# Designing a minibinder against ATP synthase subunit delta

Target, ATP synthase subunit delta from the FCB group of bacteria (possibly a single domain): MNAPEVVRRYAATLLEAAAELKSEAQVQADVERLQATLEVSAELSSCLRNRLMDSQVHRSLLESLFAGKVQPLTLNFLLLLAERRRAGLLPEILAAFTDLFDARQGILQAEVRSAVELSEEQREQLRQRLEVYTGKQVRLSARVDSSLKGGAIAQVGDTVFDGSLVRHLQRLQEQLAGALATHR

Starting binder, 66 residues: SEESEEERERREDALLKAELYLPMLRSMLREAAENAGEGSEEERRERRRQFEEIARAFRRALREAQ

The site was a largely helical surface on the target, where Tyr10, Ala17, Leu21, Leu73, Phe77 and Leu80 lay among charged residues such as Arg9, Glu16, Glu20 and Arg84. The binder's first helix made most of the starting contacts, and its second helix reached target Leu21.

Every structure here, and every gain, loss or tie, was computed rather than measured. Each trial made one or more swaps in the template, meaning the best binder up to that point.

## 1. Arg60Gln

With Arg60Gln, the predicted association with the target deteriorated. Arg60, on the binder's second helix, had only grazed target Glu20, and glutamine found no stable partner. Losing a positive charge near that acid may have mattered, though so faint a contact was a thin explanation. The template stayed unchanged.

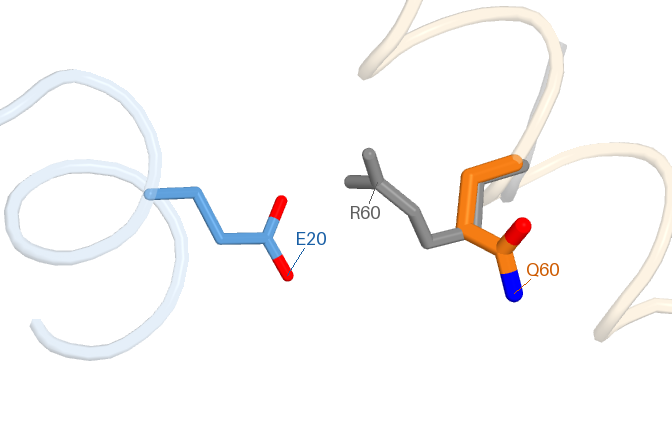
Arg60Gln near target Glu20, with the old side chain in gray, the new one in orange and target residues in blue. Throughout, dashed lines are the polar contacts of just the one model drawn; only those that persist from model to model count as bonds in the text.

## 2. Pro23Val

Pro23Val probably brought a large gain in predicted affinity. Pro23, in the first helix, had only brushed target Asn76, whereas valine packed against it. Binder Met24 also settled onto Asn76 and binder Lys17 onto target Glu20, although binder Leu16 left target Leu80 and binder Arg30 neared the like-charged target Arg59.

Proline cannot donate a backbone hydrogen bond, so removing it may have steadied the helix while valine improved the fit. This variant became the template.

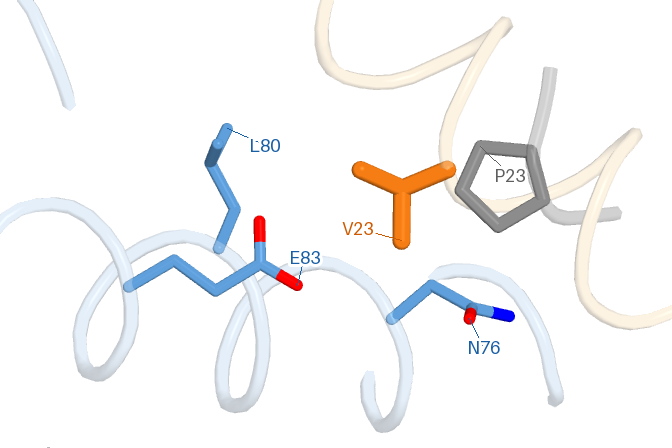
Pro23Val with target Asn76, Leu80 and Glu83.

## 3. Glu12Asp

Modeling suggested that the binder retained its affinity upon Glu12Asp. In the first helix, Glu12 had lain against target Arg9 and formed a salt bridge with it. The shorter aspartate hardly reached Arg9, so that bridge appeared dispensable. The swap was not adopted.

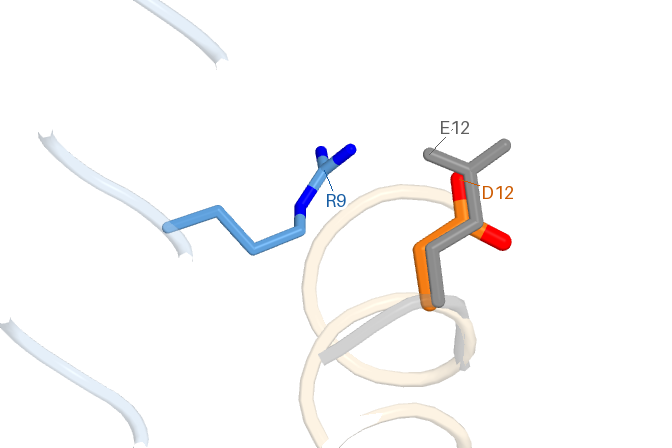
Glu12Asp beside target Arg9.

## 4. Leu16Ala/Tyr21Arg/Val23Ile

Predicted binding after Leu16Ala/Tyr21Arg/Val23Ile was far worse than the template's. All three positions lay in the first helix: Leu16 had rested on target Arg9, Tyr10 and Thr13, Tyr21 on target Ala17 and Leu21 with a hydrogen bond to target Glu20, and Val23 on target Asn76. The variant could not be placed reliably on the target, and no single swap could be blamed. It was discarded.

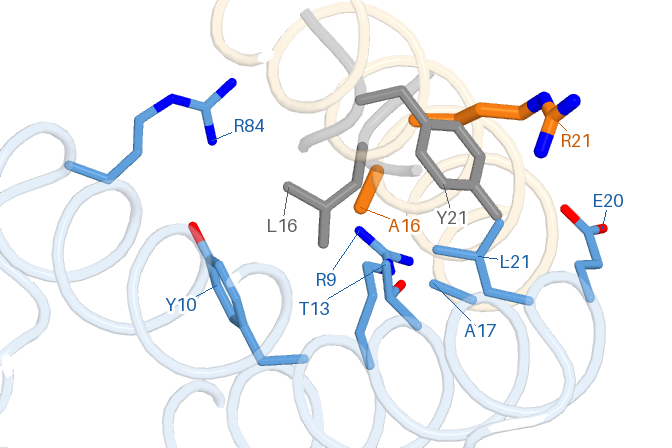
Tyr21Arg and Leu16Ala laid onto the template's pose, near target Tyr10, Thr13, Ala17, Glu20 and Leu21.

## 5. Leu16Ala

With Leu16Ala alone, the modeled association weakened. Alanine still touched target Arg9 but no longer reached Tyr10 or Thr13. Binder Lys17 also lost its packing on target Thr13, and binder Leu20 on target Asn76. A lone methyl group was probably too small to fill this spot, and the template kept leucine.

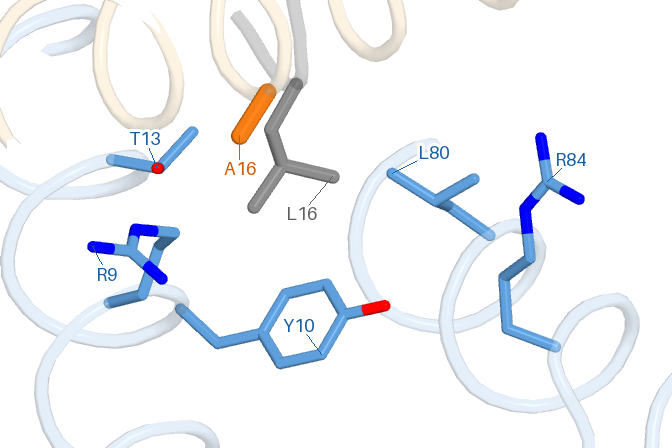
Leu16Ala with target Arg9, Tyr10 and Thr13.

## 6. Tyr21His

Tyr21His probably caused a large loss in predicted affinity. Histidine kept the contact with target Ala17 and the hydrogen bond to target Glu20, but fell short of target Leu21. Binder Leu20 also lost target Asn76, and binder Arg60 lost a salt bridge to Glu20. The hydrogen bond alone was apparently insufficient when the ring was smaller and more polar. Tyrosine stayed.

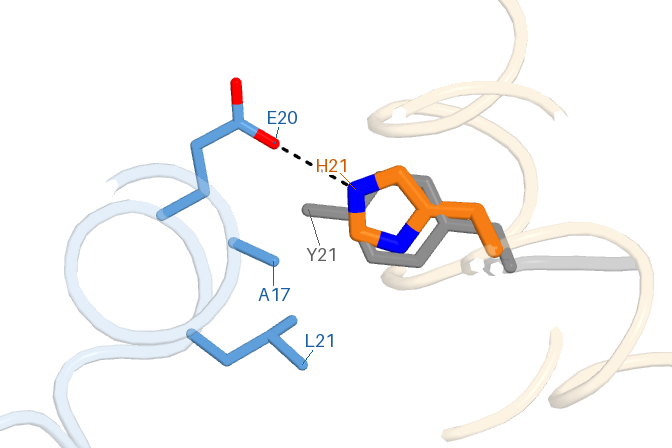
Tyr21His with target Ala17, Glu20 and Leu21.

## 7. Glu53Gln

Modeling indicated that affinity held upon Glu53Gln. Both side chains packed on target Leu21 from the second helix, a contact that needs no charge. Binder Lys17 gained packing on target Glu16, to no evident benefit. The template was unchanged.

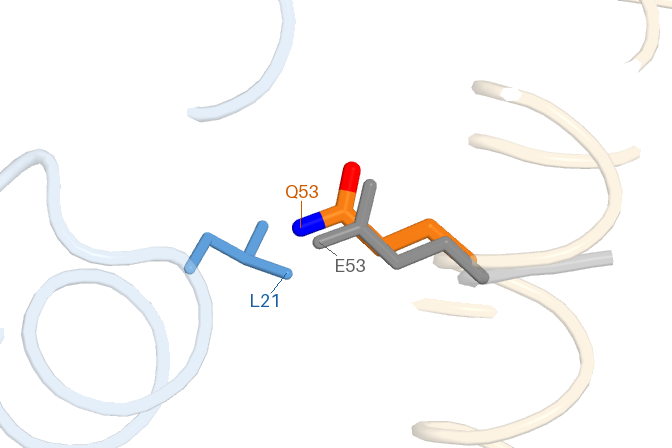
Glu53Gln beside target Leu21.

## 8. Ile54Val

Computed binding after Ile54Val was on par with the template's. Valine, one carbon smaller, still met target Leu21 from the second helix, so either branched side chain seemed adequate. Binder Glu12 lost its packing on target Arg9 without apparent cost. Isoleucine was retained.

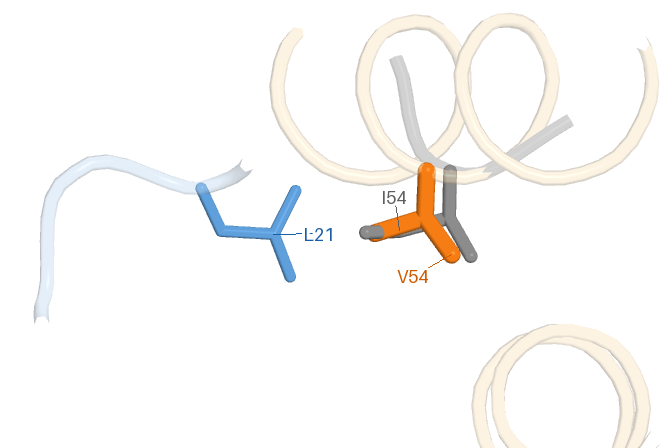
Ile54Val beside target Leu21.

## 9. Asp13Ser/Leu20Ala/Arg30Lys

With Asp13Ser/Leu20Ala/Arg30Lys, the predicted association deteriorated sharply. Along the first helix, Asp13 had formed a salt bridge with target Arg9, Leu20 had nestled against target Leu73, Asn76, Phe77 and Leu80, and Arg30 had sat near target Arg59. No trustworthy pose emerged for the variant, which was dropped. Stripping leucine from that hydrophobic patch was a plausible cause, but it was not tested alone.

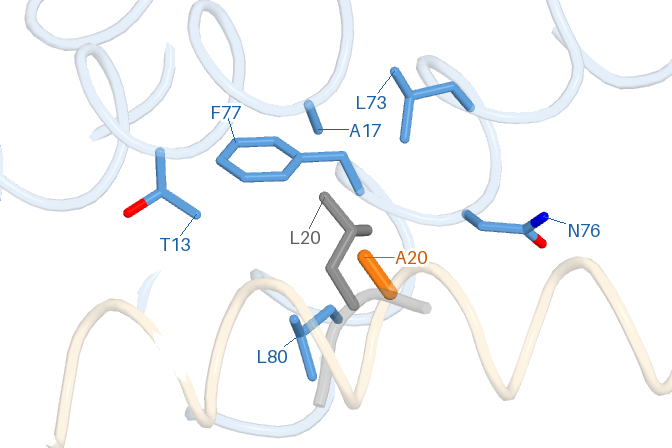
Leu20Ala with target Leu73, Asn76, Phe77 and Leu80.

## 10. Glu9Leu/Glu19Lys/Leu20Ile

Glu9Leu/Glu19Lys/Leu20Ile probably meant a large loss in predicted affinity. In the first helix, Glu9 had only skimmed target Arg9, while Glu19 had packed on target Leu80 and paired with target Arg84. The variant's placement was too uncertain to show new contacts. Lysine might have repelled Arg84, and isoleucine, which branches nearer the backbone, might have fitted leucine's hydrophobic patch poorly. None of the swaps was kept.

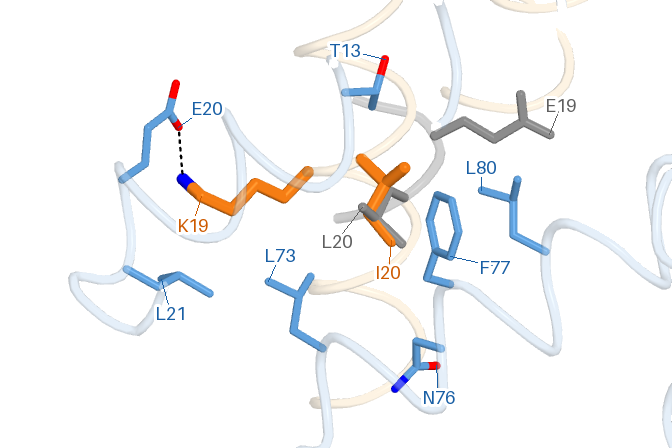
Leu20Ile and Glu19Lys with target Leu73, Asn76, Phe77 and Leu80.

## 11. Arg11Lys/Leu16Thr/Ala57Leu

Modeling suggested that the binder gained affinity upon Arg11Lys/Leu16Thr/Ala57Leu. In the first helix, position 11 had no lasting target contact with either residue, and Thr16 preserved leucine's packing on target Arg9, Tyr10 and Thr13. In the second helix, Ala57 had scarcely touched target Glu20, whereas leucine lay against both Glu20 and Leu21.

Binder Asp13 gained a salt bridge to target Arg8, and binder Val23 reached target Leu80. Meanwhile, binder Tyr21 gave up target Leu21, and binder Glu12 approached the like-charged target Glu5. Leu57's added packing was a plausible source of the gain, but no variant isolated it. All three swaps entered the template.

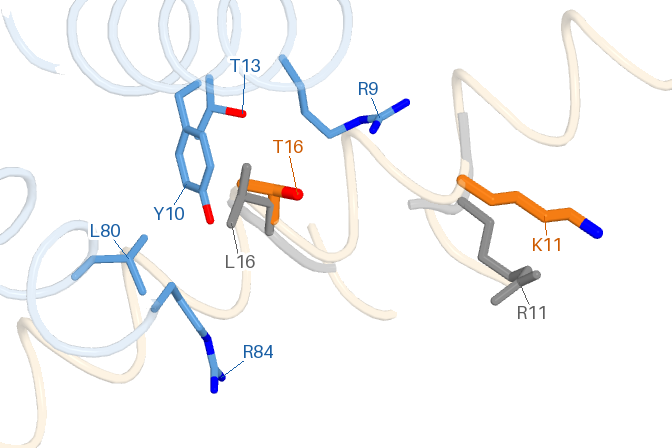
Leu16Thr and Arg11Lys with target Arg9, Tyr10 and Thr13.

## 12. Glu53Gln

Predicted binding after Glu53Gln matched that of the new template. Glu53 now had no persistent target contact, and glutamine only grazed target Leu21, suggesting a peripheral position. Binder Lys17 lost its salt bridge to target Glu16 with no clear penalty. The swap was left out.

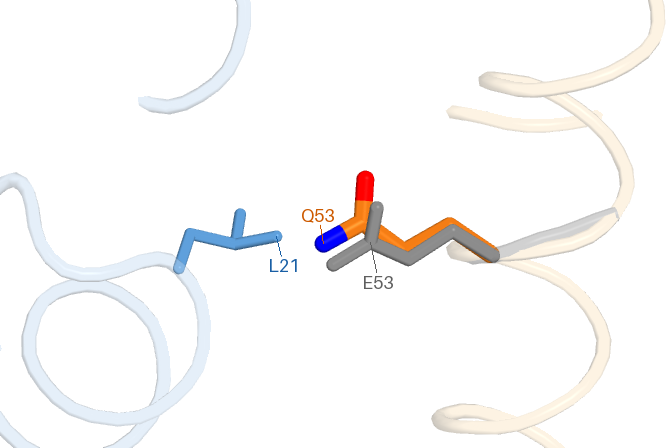
Glu53Gln near target Leu21.

## 13. Glu9Leu/Lys17Thr/Glu19Tyr

With Glu9Leu/Lys17Thr/Glu19Tyr, the computed association became much weaker. Each swap removed a charge from the first helix: Glu9 had paired with target Arg8, Lys17 with target Glu16 and Glu20, and Glu19 with target Arg84. The variant had no dependable pose and was set aside. Losing these pairings together may have been too much, though their separate contributions remained unknown.

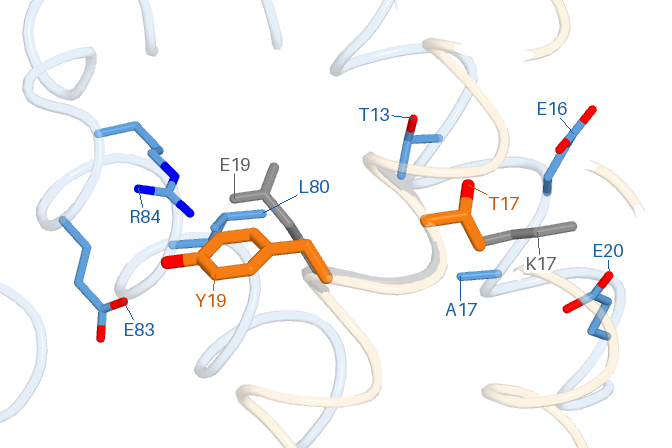
Lys17Thr and Glu19Tyr laid onto the template's pose, near target Glu16, Glu20, Leu80 and Arg84.

## 14. Glu12Tyr/Leu20Met/Arg26Lys

Glu12Tyr/Leu20Met/Arg26Lys, all in the first helix, probably cost a great deal of predicted affinity. Tyr12 still packed on target Arg9 but could not form glutamate's salt bridge. Met20 kept target Leu73 and Phe77 while trading Asn76 and Leu80 for Thr13 and Leu14. Lys26 failed to maintain arginine's salt bridge to target Glu83.

Binder Ser27 also lost its hydrogen bond to target Asn76, and binder Arg30 its salt bridge to target Glu63. This stretch of helix seemed to have loosened, although the cause could not be assigned to one swap. The template stood.

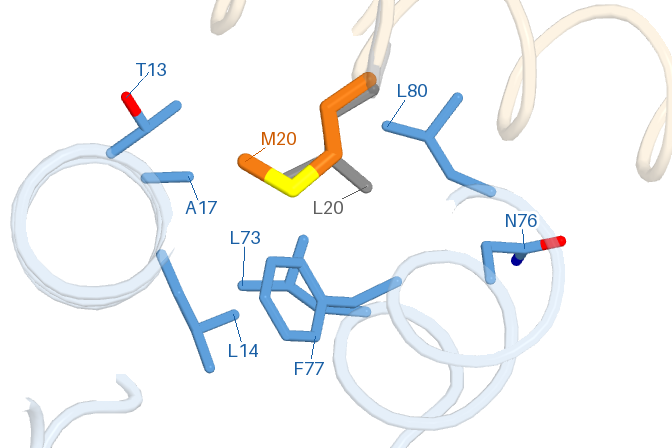
Leu20Met with target Thr13, Leu14, Leu73, Asn76, Phe77 and Leu80.

## 15. Tyr21Phe

Modeling indicated that the binder lost affinity upon Tyr21Phe. Phenylalanine still packed on target Ala17 but lacked the hydroxyl that had bonded to target Glu20. Binder Glu12 moved away from target Glu5, without making up for the loss. Together with the histidine result, this suggested that position 21 needed both tyrosine's larger ring and its hydrogen bond. Tyrosine remained.

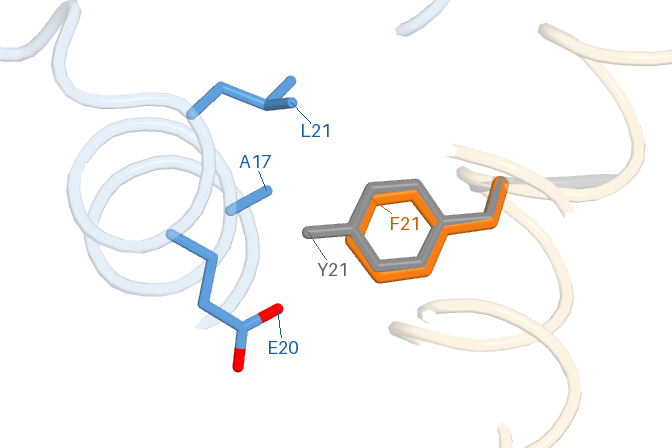
Tyr21Phe with target Ala17, Glu20 and Leu21.

## 16. Glu9Arg

Expected binding after Glu9Arg was level with the template's. Glutamate had paired with target Arg8 while sitting near target Glu5. Arginine reversed the arrangement, pairing with Glu5 and packing against the like-charged Arg8. Target Arg9 gained a hydrogen bond from binder Thr16 but lost binder Glu12's packing and binder Asp13's salt bridge. These exchanges apparently balanced, and the swap was not carried forward.

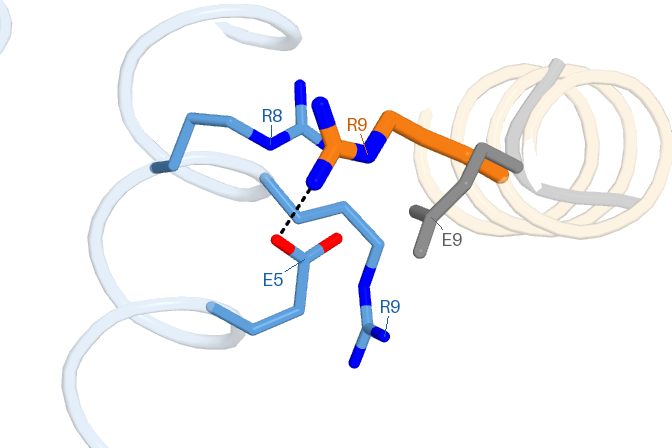
Glu9Arg with target Glu5, Arg8 and Arg9.

## The final design and what the target favors

The best design came from trial 11 and differed from the start by Arg11Lys/Leu16Thr/Pro23Val/Ala57Leu. Its predicted binding was far better than the starting binder's, and its interface was modeled with confidence.

Final sequence: SEESEEERERKEDALTKAELYLVMLRSMLREAAENAGEGSEEERRERRRQFEEIARLFRRALREAQ

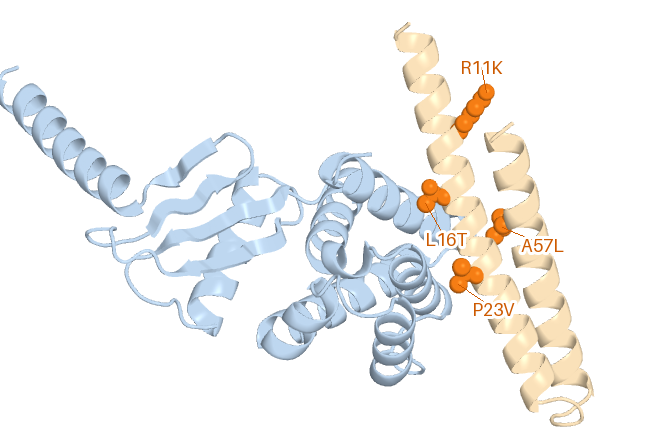
The final complex, with the target in pale blue, the binder in pale orange and side chains that differ from the start as orange spheres.

The predictions favored a first helix with a well-packed middle. Binder Leu20 covered target Leu73, Phe77 and Leu80, with Val23 and Met24 beside it on target Asn76. Binder Tyr21 supplied a ring for target Ala17 and a hydroxyl for target Glu20, while position 16 suited leucine or threonine, both able to reach target Tyr10 and Thr13. From the second helix, branched hydrophobic residues at 54 and 57 covered target Leu21.

Complementary charges surrounded this core in the favored model: binder Asp13 met target Arg8 and Arg9, binder Lys17 met target Glu16 and Glu20, binder Glu19 met target Arg84, and binder Arg26 met target Glu83. Their individual worth was not established. Binder positions 9, 12, 53 and 54 tolerated the single swaps tried.

The predictions argued against proline at binder position 23, alanine at 16, histidine or phenylalanine at 21, and glutamine at 60. Every variant that replaced binder Leu20 or Glu19 also fared much worse, though always alongside other swaps, so keeping both was the safer choice.